Biochemist: The target is an F-box associated domain-containing protein from Gammaproteobacteria: MKFKELINLSGDQVGRIDIDELILNLPNTSVDVLEQFYQDHGRNFQFQEQYAELDIYNLNWEIVNLTFENMSHASIFPYFQKWVDTCCKKSHRVSTDLNWKLIGHTDQTVAHWEHNHTWKRPPIFLELDCELHLVEGHSRFGCLTGLVSHGLISHNKTHKVWLAKNVY

The starting design is a 70-residue minibinder: GKIDLTGLDPEKMSDAEIMKAVKEYLGMEDMPVTASDLLTEAQQAFVEEEEDEDVQALLLDAIVLFNPNR

The predicted pose of the binder on its target:
Amino acid sequence: MKFKELINLSGDQVGRIDIDELILNLPNTSVDVLEQFYQDHGRNFQFQEQYAELDIYNLNWEIVNLTFENMSHASIFPYFQKWVDTCCKKSHRVSTDLNWKLIGHTDQTVAHWEHNHTWKRPPIFLELDCELHLVEGHSRFGCLTGLVSHGLISHNKTHKVWLAKNVY
Amino acid sequence: GKIDLTGLDPEKMSDAEIMKAVKEYLGMEDMPVTASDLLTEAQQAFVEEEEDEDVQALLLDAIVLFNPNR
């Protein structure tokens, strides 16, 4: 199954793909990856443009721990770069103010950042040609970048991410 | 967009009303778009919008409403 075939699965009135159909078609993929990547964005025009030929059935997802330095060299689809930069600029501290409302973080998500110094849900990365590529979690990554650059989170702290390796 | 946003209260708009208003602002009213499309396009439009506080408020509401951050 390729990413482009996700448009053939049933979804709700706002175009979110049915999680039960995703589980049926991708039984070896973590539900968290199914929700963040395929359920939410499987019908998004920009995600289809970028990832249509991705063989999602054969991806092996695992949680890995990465430092900011490991992630800072990740490629980002150019369409999302300005949004990542905006999230970075607005993340000079962990806050419930307007800046973090703009990033889309709930009060519960902000509390998680305050207590754990990291995101609540792991972002999604691919390893493309031996390089990391950020697929989902652009707001979270921008937020981390801002907090690290302001010295509020150590460069040496590790953060959990979903990673699929050796994607051609 | 040509939508009059004066006097709108985002806290009183339904999800459908927000979706419709954002589609009209983005020029996507005739397109079969998803909430994810509206989110990502609203993010792009917000980065570029500098002048209209009512438009910025609408785009912010769309970003918050349609954010898949679970």

How does it sit?

Structural biologist: All the structures and binding effects here are computed predictions, not measurements. The binder's second helix supplies most of the interface. At one end, its Ala35 pairs backbones with target Val14, and its Ser36, Asp37 and Thr40 hydrogen-bond around target Asn44. Farther along, the helix crosses target Tyr79, Lys82 and Trp83, while the third helix reaches target Leu102.

Biochemist: What does p.Arg70Leu do to the binder?

Structural biologist: Arg70 only grazes target Arg121. The edit is predicted to be tolerated, with no real change, so the starting design remains the current lead. Leucine rests on target Gly104 and binder Leu60 picks up target Ile103, contacts that apparently add little.

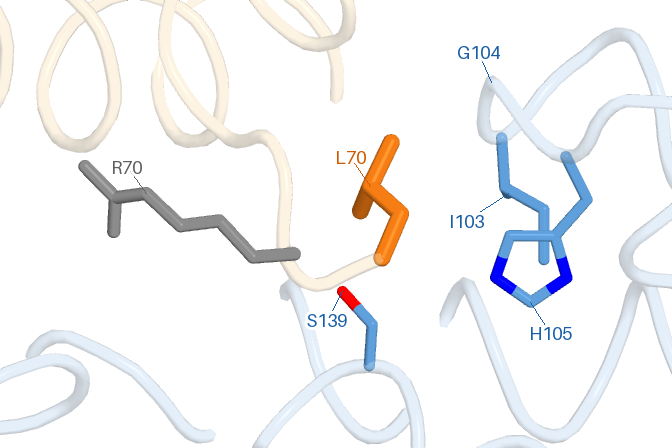
The p.Arg70Leu site near target Ile103 and Gly104, with the old side chain gray, the new one orange and target residues blue. Here and below, any dashes link polar atoms that lie close in one sampled model; the text counts only contacts that most of the models share.

Biochemist: And p.Ile3Val/p.Gly7Lys/p.Thr40Asn?

Structural biologist: Only Thr40 has steady partners, target Asn44, Tyr79 and Phe80. This candidate is expected to be a weaker binder. Asn40 keeps those neighbours, but its backbone no longer bonds to Tyr79. Its effect cannot be separated from the other edits.

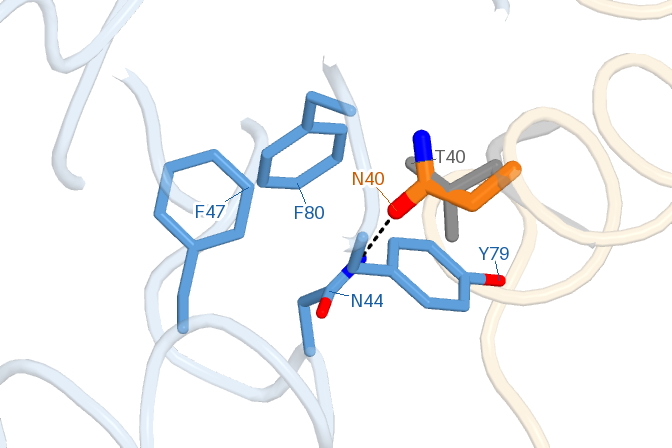
The p.Thr40Asn site with target Asn44, Tyr79 and Phe80.

Biochemist: How about p.Gln43Phe/p.Glu48Trp/p.Arg70Asp?

Structural biologist: Gln43 lies against target Trp83, Glu48 forms a salt bridge with target Lys82, and Arg70 is peripheral. The set is predicted to be severely damaging. Phe43 still meets Trp83 and Asp70 reaches target Ser139, but Trp48 has no steady partner. Losing the charge pair may contribute.

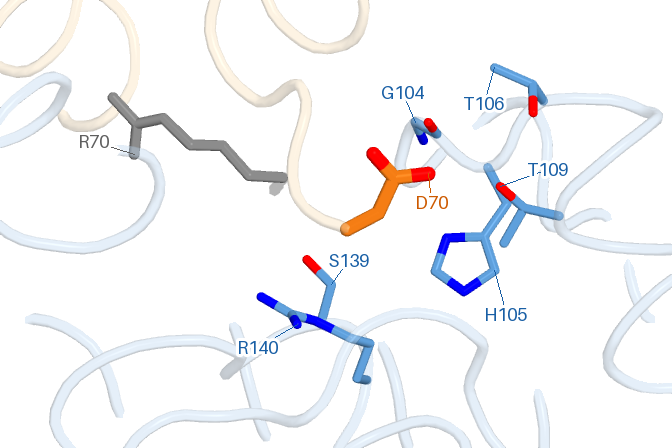
The p.Arg70Asp site with target Ser139 and Arg140.

Biochemist: What follows from p.Asp37Leu/p.Phe46Trp/p.Arg70Ile?

Structural biologist: Asp37 bonds to the backbone of target Phe45, Phe46 touches target Leu102, and Arg70 skims target Arg121. A much weaker binder is expected. No reliable binding arrangement emerges, so new contacts are unknown, though a leucine side chain cannot supply aspartate's hydrogen bond.

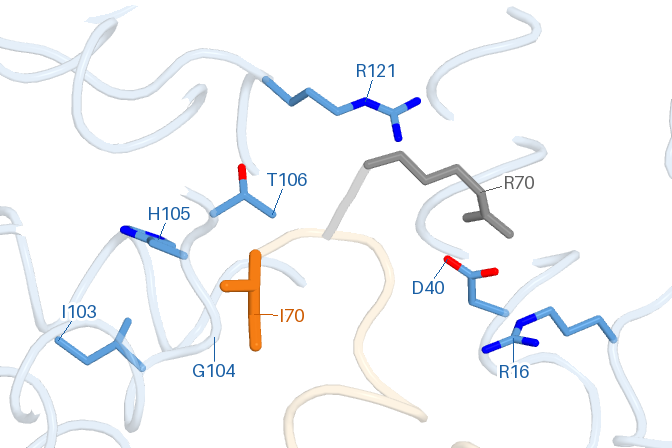
The p.Arg70Ile edit overlaid on the earlier pose, near target Gly104 and Arg121.

Biochemist: And p.Asp37His alone?

Structural biologist: Besides that hydrogen bond, Asp37 nestles against target Asn44 and Phe45. Histidine is predicted to be highly damaging, and the binder cannot be placed with confidence. A small carboxylate probably suits this stretch of backbone better than a ring.

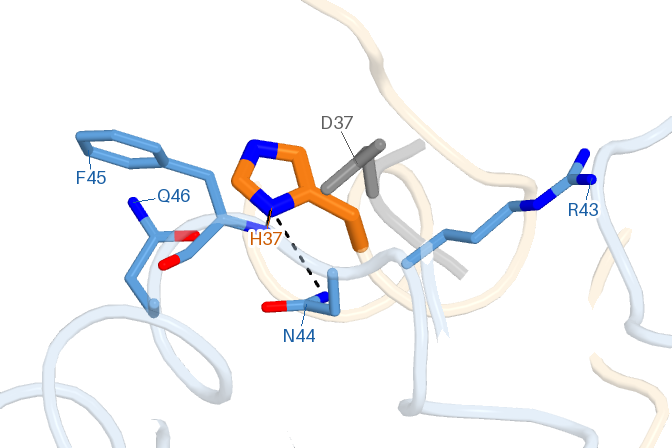
The p.Asp37His site with target Asn44 and Phe45.

Biochemist: What about p.Leu60Val?

Structural biologist: Leu60 sits against target Lys101 and Leu102. This candidate is expected to bind far more weakly, and its placement is uncertain. Valine is shorter and less favourable in helices, so it may lose reach or unsettle the third helix.

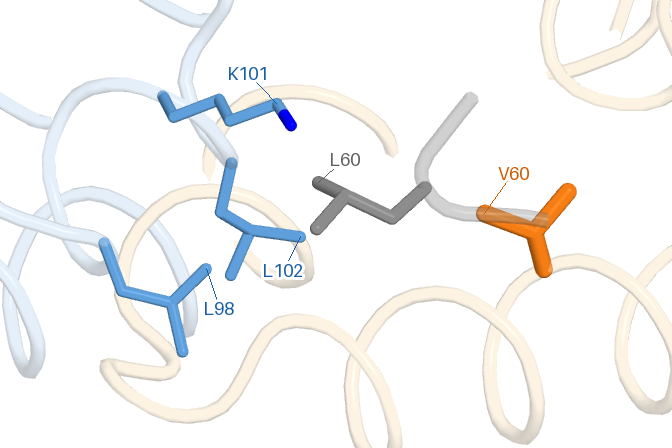
The p.Leu60Val edit overlaid on the earlier pose, beside target Lys101 and Leu102.

Biochemist: How does p.Asp37Glu/p.Gln44Lys/p.Asn67Ser fare?

Structural biologist: Asp37 and Gln44 bond to the backbones of target Phe45 and Tyr79, respectively, while Asn67 brushes target Ile103 and Gly104. The combination is predicted to be very damaging. Glu37 keeps its bond, but Lys44 hardly reaches Tyr79 and Ser67 sits free. Binder Ser36 and Thr40 also lose hydrogen bonds, suggesting a wider disturbance of the polar network.

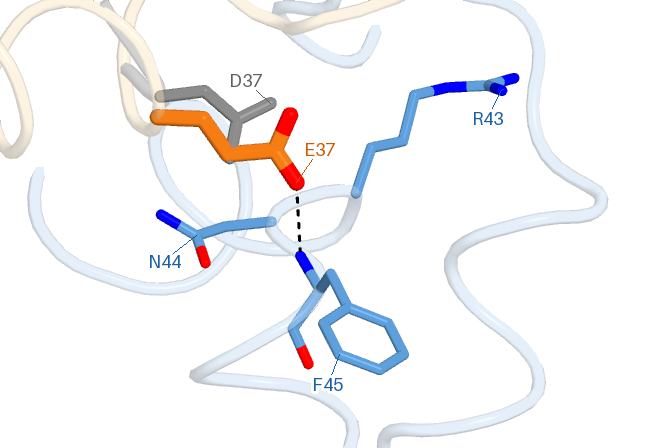
The p.Asp37Glu site with target Arg43, Asn44 and Phe45.

Biochemist: And p.Phe46Gln?

Structural biologist: Phe46 leans on target Leu102. With glutamine, a far weaker binder is expected, with no dependable pose. A polar amide is probably a poor substitute for a ring on this hydrophobic surface.

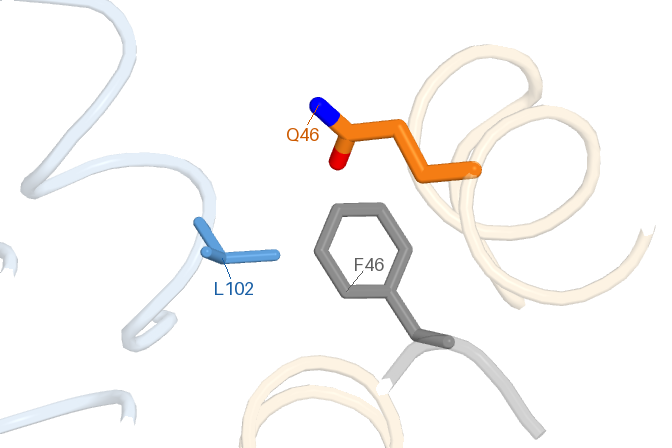
The p.Phe46Gln edit overlaid on the earlier pose, beside target Leu102.

Biochemist: What of p.Gln43Ile/p.Pro68Tyr/p.Arg70Gln?

Structural biologist: The original residues touch target Trp83, Asp40 and, faintly, Arg121, in that order. These edits are predicted to be severely damaging. The pose is unresolved, so contacts cannot tell us which is responsible.

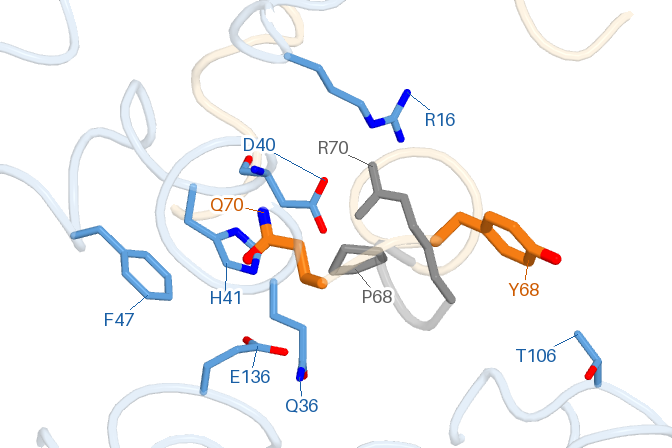
The p.Pro68Tyr/p.Arg70Gln edits overlaid on the earlier pose, near target Arg16, Asp40 and His41.

Biochemist: And p.Ser36Thr/p.Gln43Arg/p.Val47Leu?

Structural biologist: Ser36 hydrogen-bonds to target Asp40, His41 and Asn44. Gln43 meets target Trp83, and Val47 meets both that ring and target Lys82. Binding is expected to be much weaker, with no trustworthy placement. Every replacement is larger, so crowding is plausible.

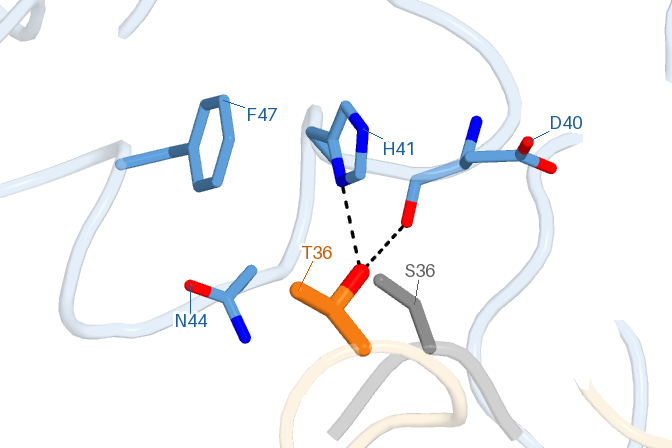
The p.Ser36Thr site with target Asp40, His41 and Asn44.

Biochemist: What about p.Val47Ala?

Structural biologist: Starting from that same valine against target Lys82 and Trp83, the edit is predicted to be advantageous, and this candidate becomes the current lead. Ala47 retains only Lys82, but binder Phe46 gains target Lys90, and the backbones of binder Glu41 and Phe66 bond to target Tyr79 and Arg16, respectively. Small, helix-friendly alanine may let the binder settle better.

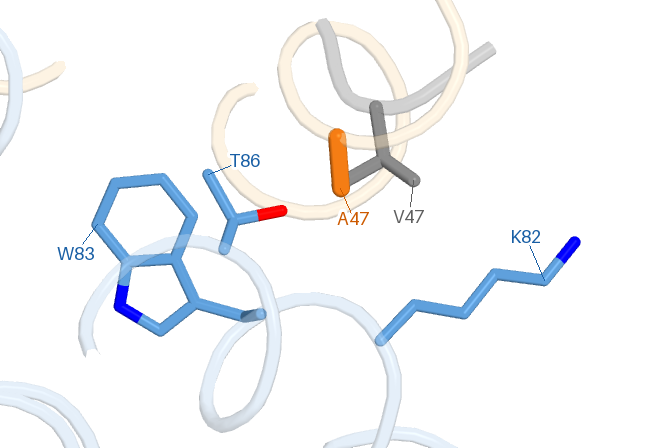
The p.Val47Ala site with target Lys82, Trp83 and Thr86.

Biochemist: What happens on adding p.Pro32Asp/p.Thr40Asp/p.Asn67Gln?

Structural biologist: Pro32 has no steady partner, Thr40 engages target Asn44, Tyr79 and Phe80, and Asn67 now grazes target Arg16 and Gly104. A stronger binder is expected, so all three edits join Ala47 in the current lead.

Binder Asp32 stays free, binder Asp40 keeps the bond to Asn44, and Gln67 bonds to Gly104's backbone. The pose shifts: binder Ser36 loses its bond to target Asp40, but binder Asp15 reaches target Val14, and binder Glu50 forms salt bridges with target Lys89 and Lys90. Those charge pairs may explain the gain, though no single edit can be credited.

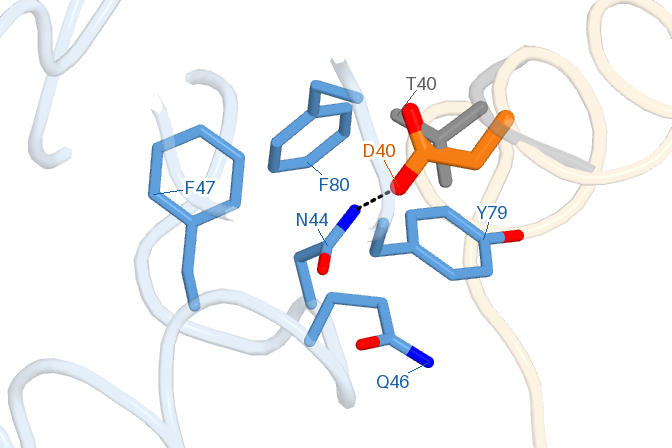
The p.Thr40Asp site with target Asn44, Tyr79 and Phe80.

Biochemist: How does p.Val22Thr/p.Ala35Met/p.Phe66Trp compare with that?

Structural biologist: Val22 makes no lasting contact, Ala35 pairs with target Val14, and Phe66 lies on target Asp40 and His41 while its backbone bonds to target Arg16. The set is predicted to be highly damaging. Met35 keeps the backbone pairing, but neither Thr22 nor Trp66 engages the target. Extra bulk at 35 or 66 could be responsible.

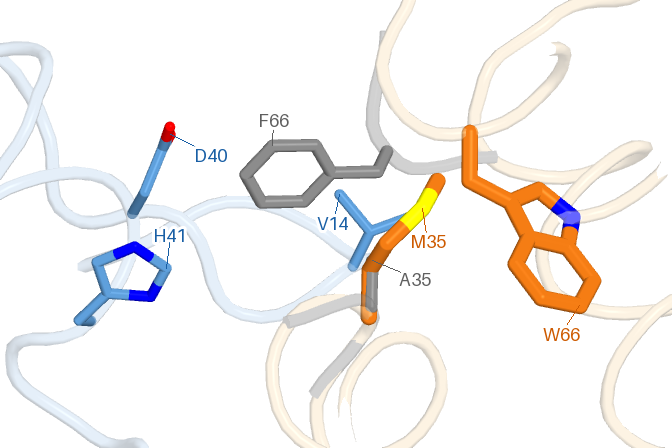
The p.Ala35Met/p.Phe66Trp sites with target Val14, Asp40 and His41.

Biochemist: And p.Asp15Glu/p.Glu41Arg/p.Glu48Asp?

Structural biologist: Asp15 touches target Val14, Glu41 bonds to target Tyr79, and Glu48 now scarcely reaches target Lys82. This candidate is expected to be a much weaker binder. Asp48 forms a salt bridge with Lys82, but Glu15 and Arg41 only skim their partners. The pose moves and binder Glu50 loses its bridges, so the losses seem to outweigh the new pairing.

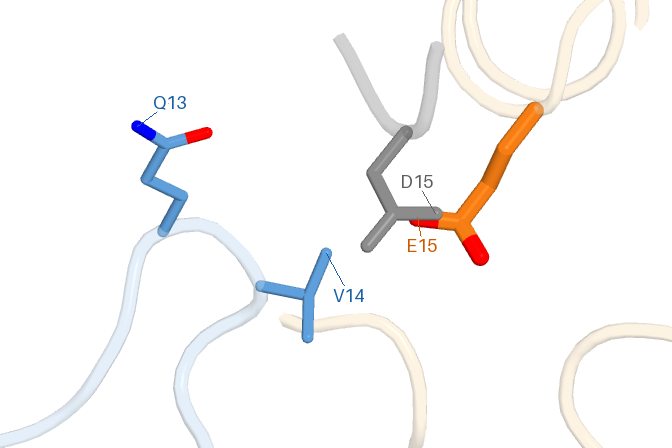
The p.Asp15Glu site with target Gln13 and Val14.

Biochemist: What does p.Ala35Met do by itself?

Structural biologist: Ala35 tucks against target Val14, and this edit alone is predicted to be severely damaging. Methionine keeps the local contacts, and salt bridges even appear elsewhere. However, binder Leu65 leaves Val14 and binder Phe66 loses its bond to target Arg16. The longer side chain may push the third helix aside.

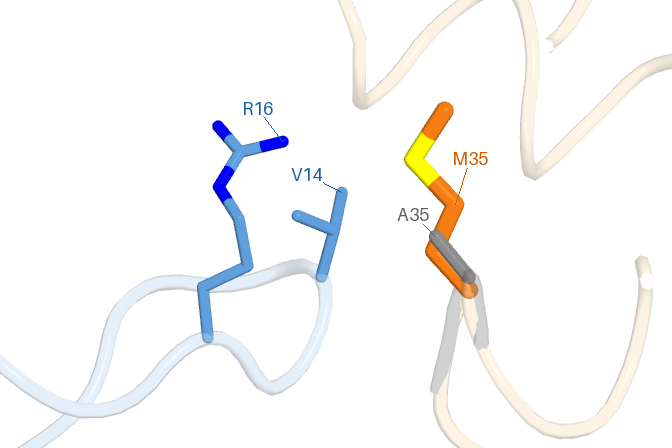
The p.Ala35Met site with target Val14 and Arg16.

Biochemist: And p.Asp9Asn?

Structural biologist: Asp9 sits in a loop without a steady target partner. The edit is predicted to be tolerated but neutral, and is not kept. Asparagine finds no partner either, which probably explains the indifference.

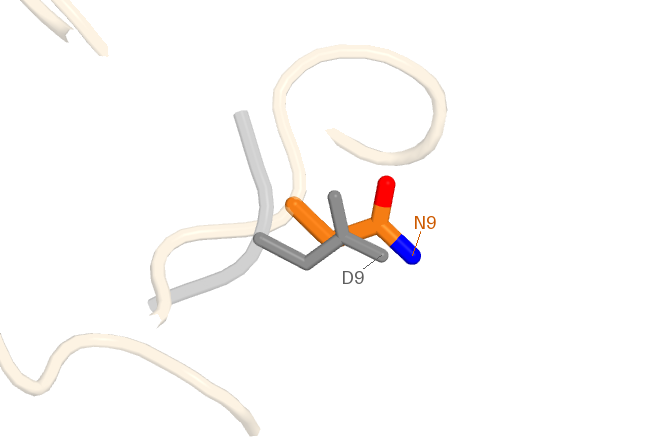
The p.Asp9Asn site, with no target residue close enough to draw.

Biochemist: How about p.Asp37Tyr?

Structural biologist: Asp37 still touches target Asn44 and bonds to target Phe45's backbone. Far weaker binding is expected. Tyrosine lies against target Asn44 and Gln46 without that bond, and the pose shifts, breaking binder Glu50's salt bridges. As with histidine, a ring seems unable to replace aspartate.

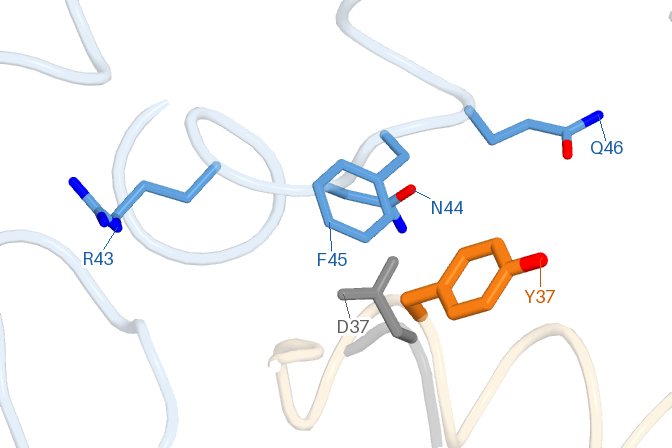
The p.Asp37Tyr site with target Asn44, Phe45 and Gln46.

Biochemist: And p.Gln67Thr?

Structural biologist: Gln67 bonds to the backbone of target Gly104. Threonine is predicted to be tolerated, about level with the current lead, which stays. The contact disappears, suggesting that this bond contributes little.

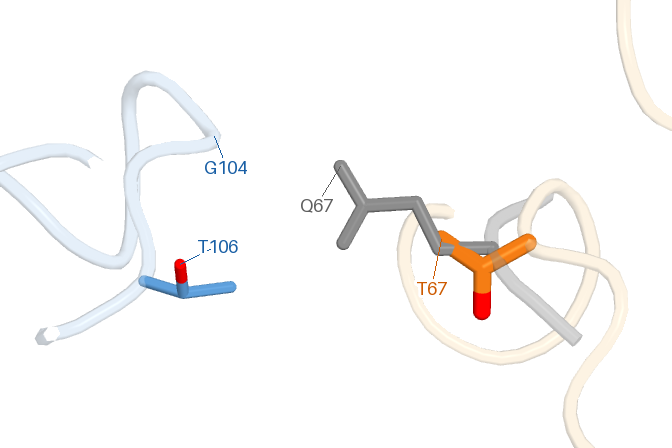
The p.Gln67Thr site with target Gly104 and Thr106.

Biochemist: What about p.Met19Tyr/p.Ala47Tyr/p.Gln56Met?

Structural biologist: The existing residues rest on target Val14, Lys82 and Leu102, respectively. The combination is predicted to be very damaging. Both tyrosines keep those partners, but Met56 disengages. In the shifted pose, binder Phe46 loses target Trp83 and binder Glu50 loses its bridge to target Lys89. Crowding at 47 would fit alanine's advantage, though that edit is not isolated here.

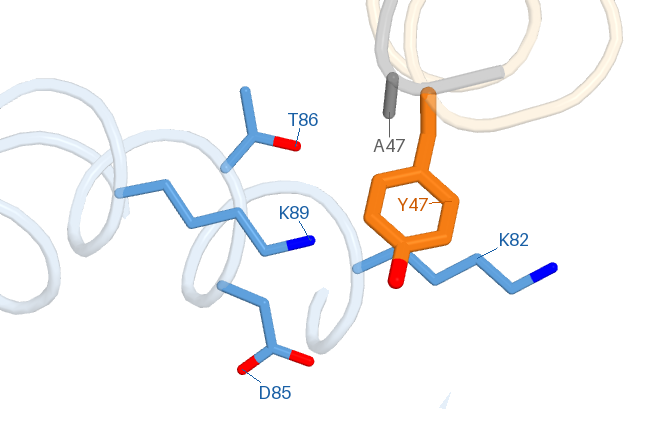
The p.Ala47Tyr site with target Lys82, Thr86 and Lys89.

Biochemist: Which design comes out best overall?

Structural biologist: The one carrying p.Pro32Asp/p.Thr40Asp/p.Val47Ala/p.Asn67Gln: GKIDLTGLDPEKMSDAEIMKAVKEYLGMEDMDVTASDLLDEAQQAFAEEEEDEDVQALLLDAIVLFQPNR

It is expected to be a much stronger binder than the starting design, and its interface is modelled with confidence.

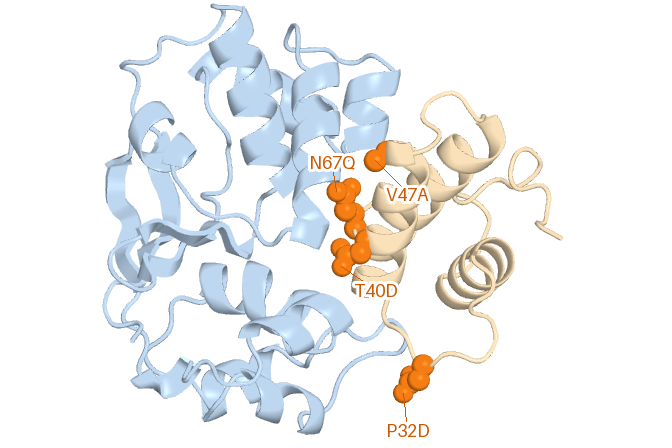
The final complex, with the target pale blue, the binder pale orange and side chains that differ from the start as orange spheres.

Biochemist: So what does this target want from a binder?

Structural biologist: The predictions favour a compact start to the second helix, with alanine at 35 against target Val14 and aspartate at 37 bonding to target Phe45's backbone. Polar binder residues Ser36, Asp40, Glu41 and Gln44 complete the network around target Asn44 and Tyr79, though none is tested alone.

Farther along, they favour hydrophobic Phe46 and Leu60 on the patch around target Leu102, a small residue at 47, and a pose that lets acidic Glu50 reach target Lys89 and Lys90. Binder positions 9, 67 and 70 each accept the single edit tried. The predictions argue against bulk at 35, rings at 37, a polar amide at 46 and shortening Leu60 to valine.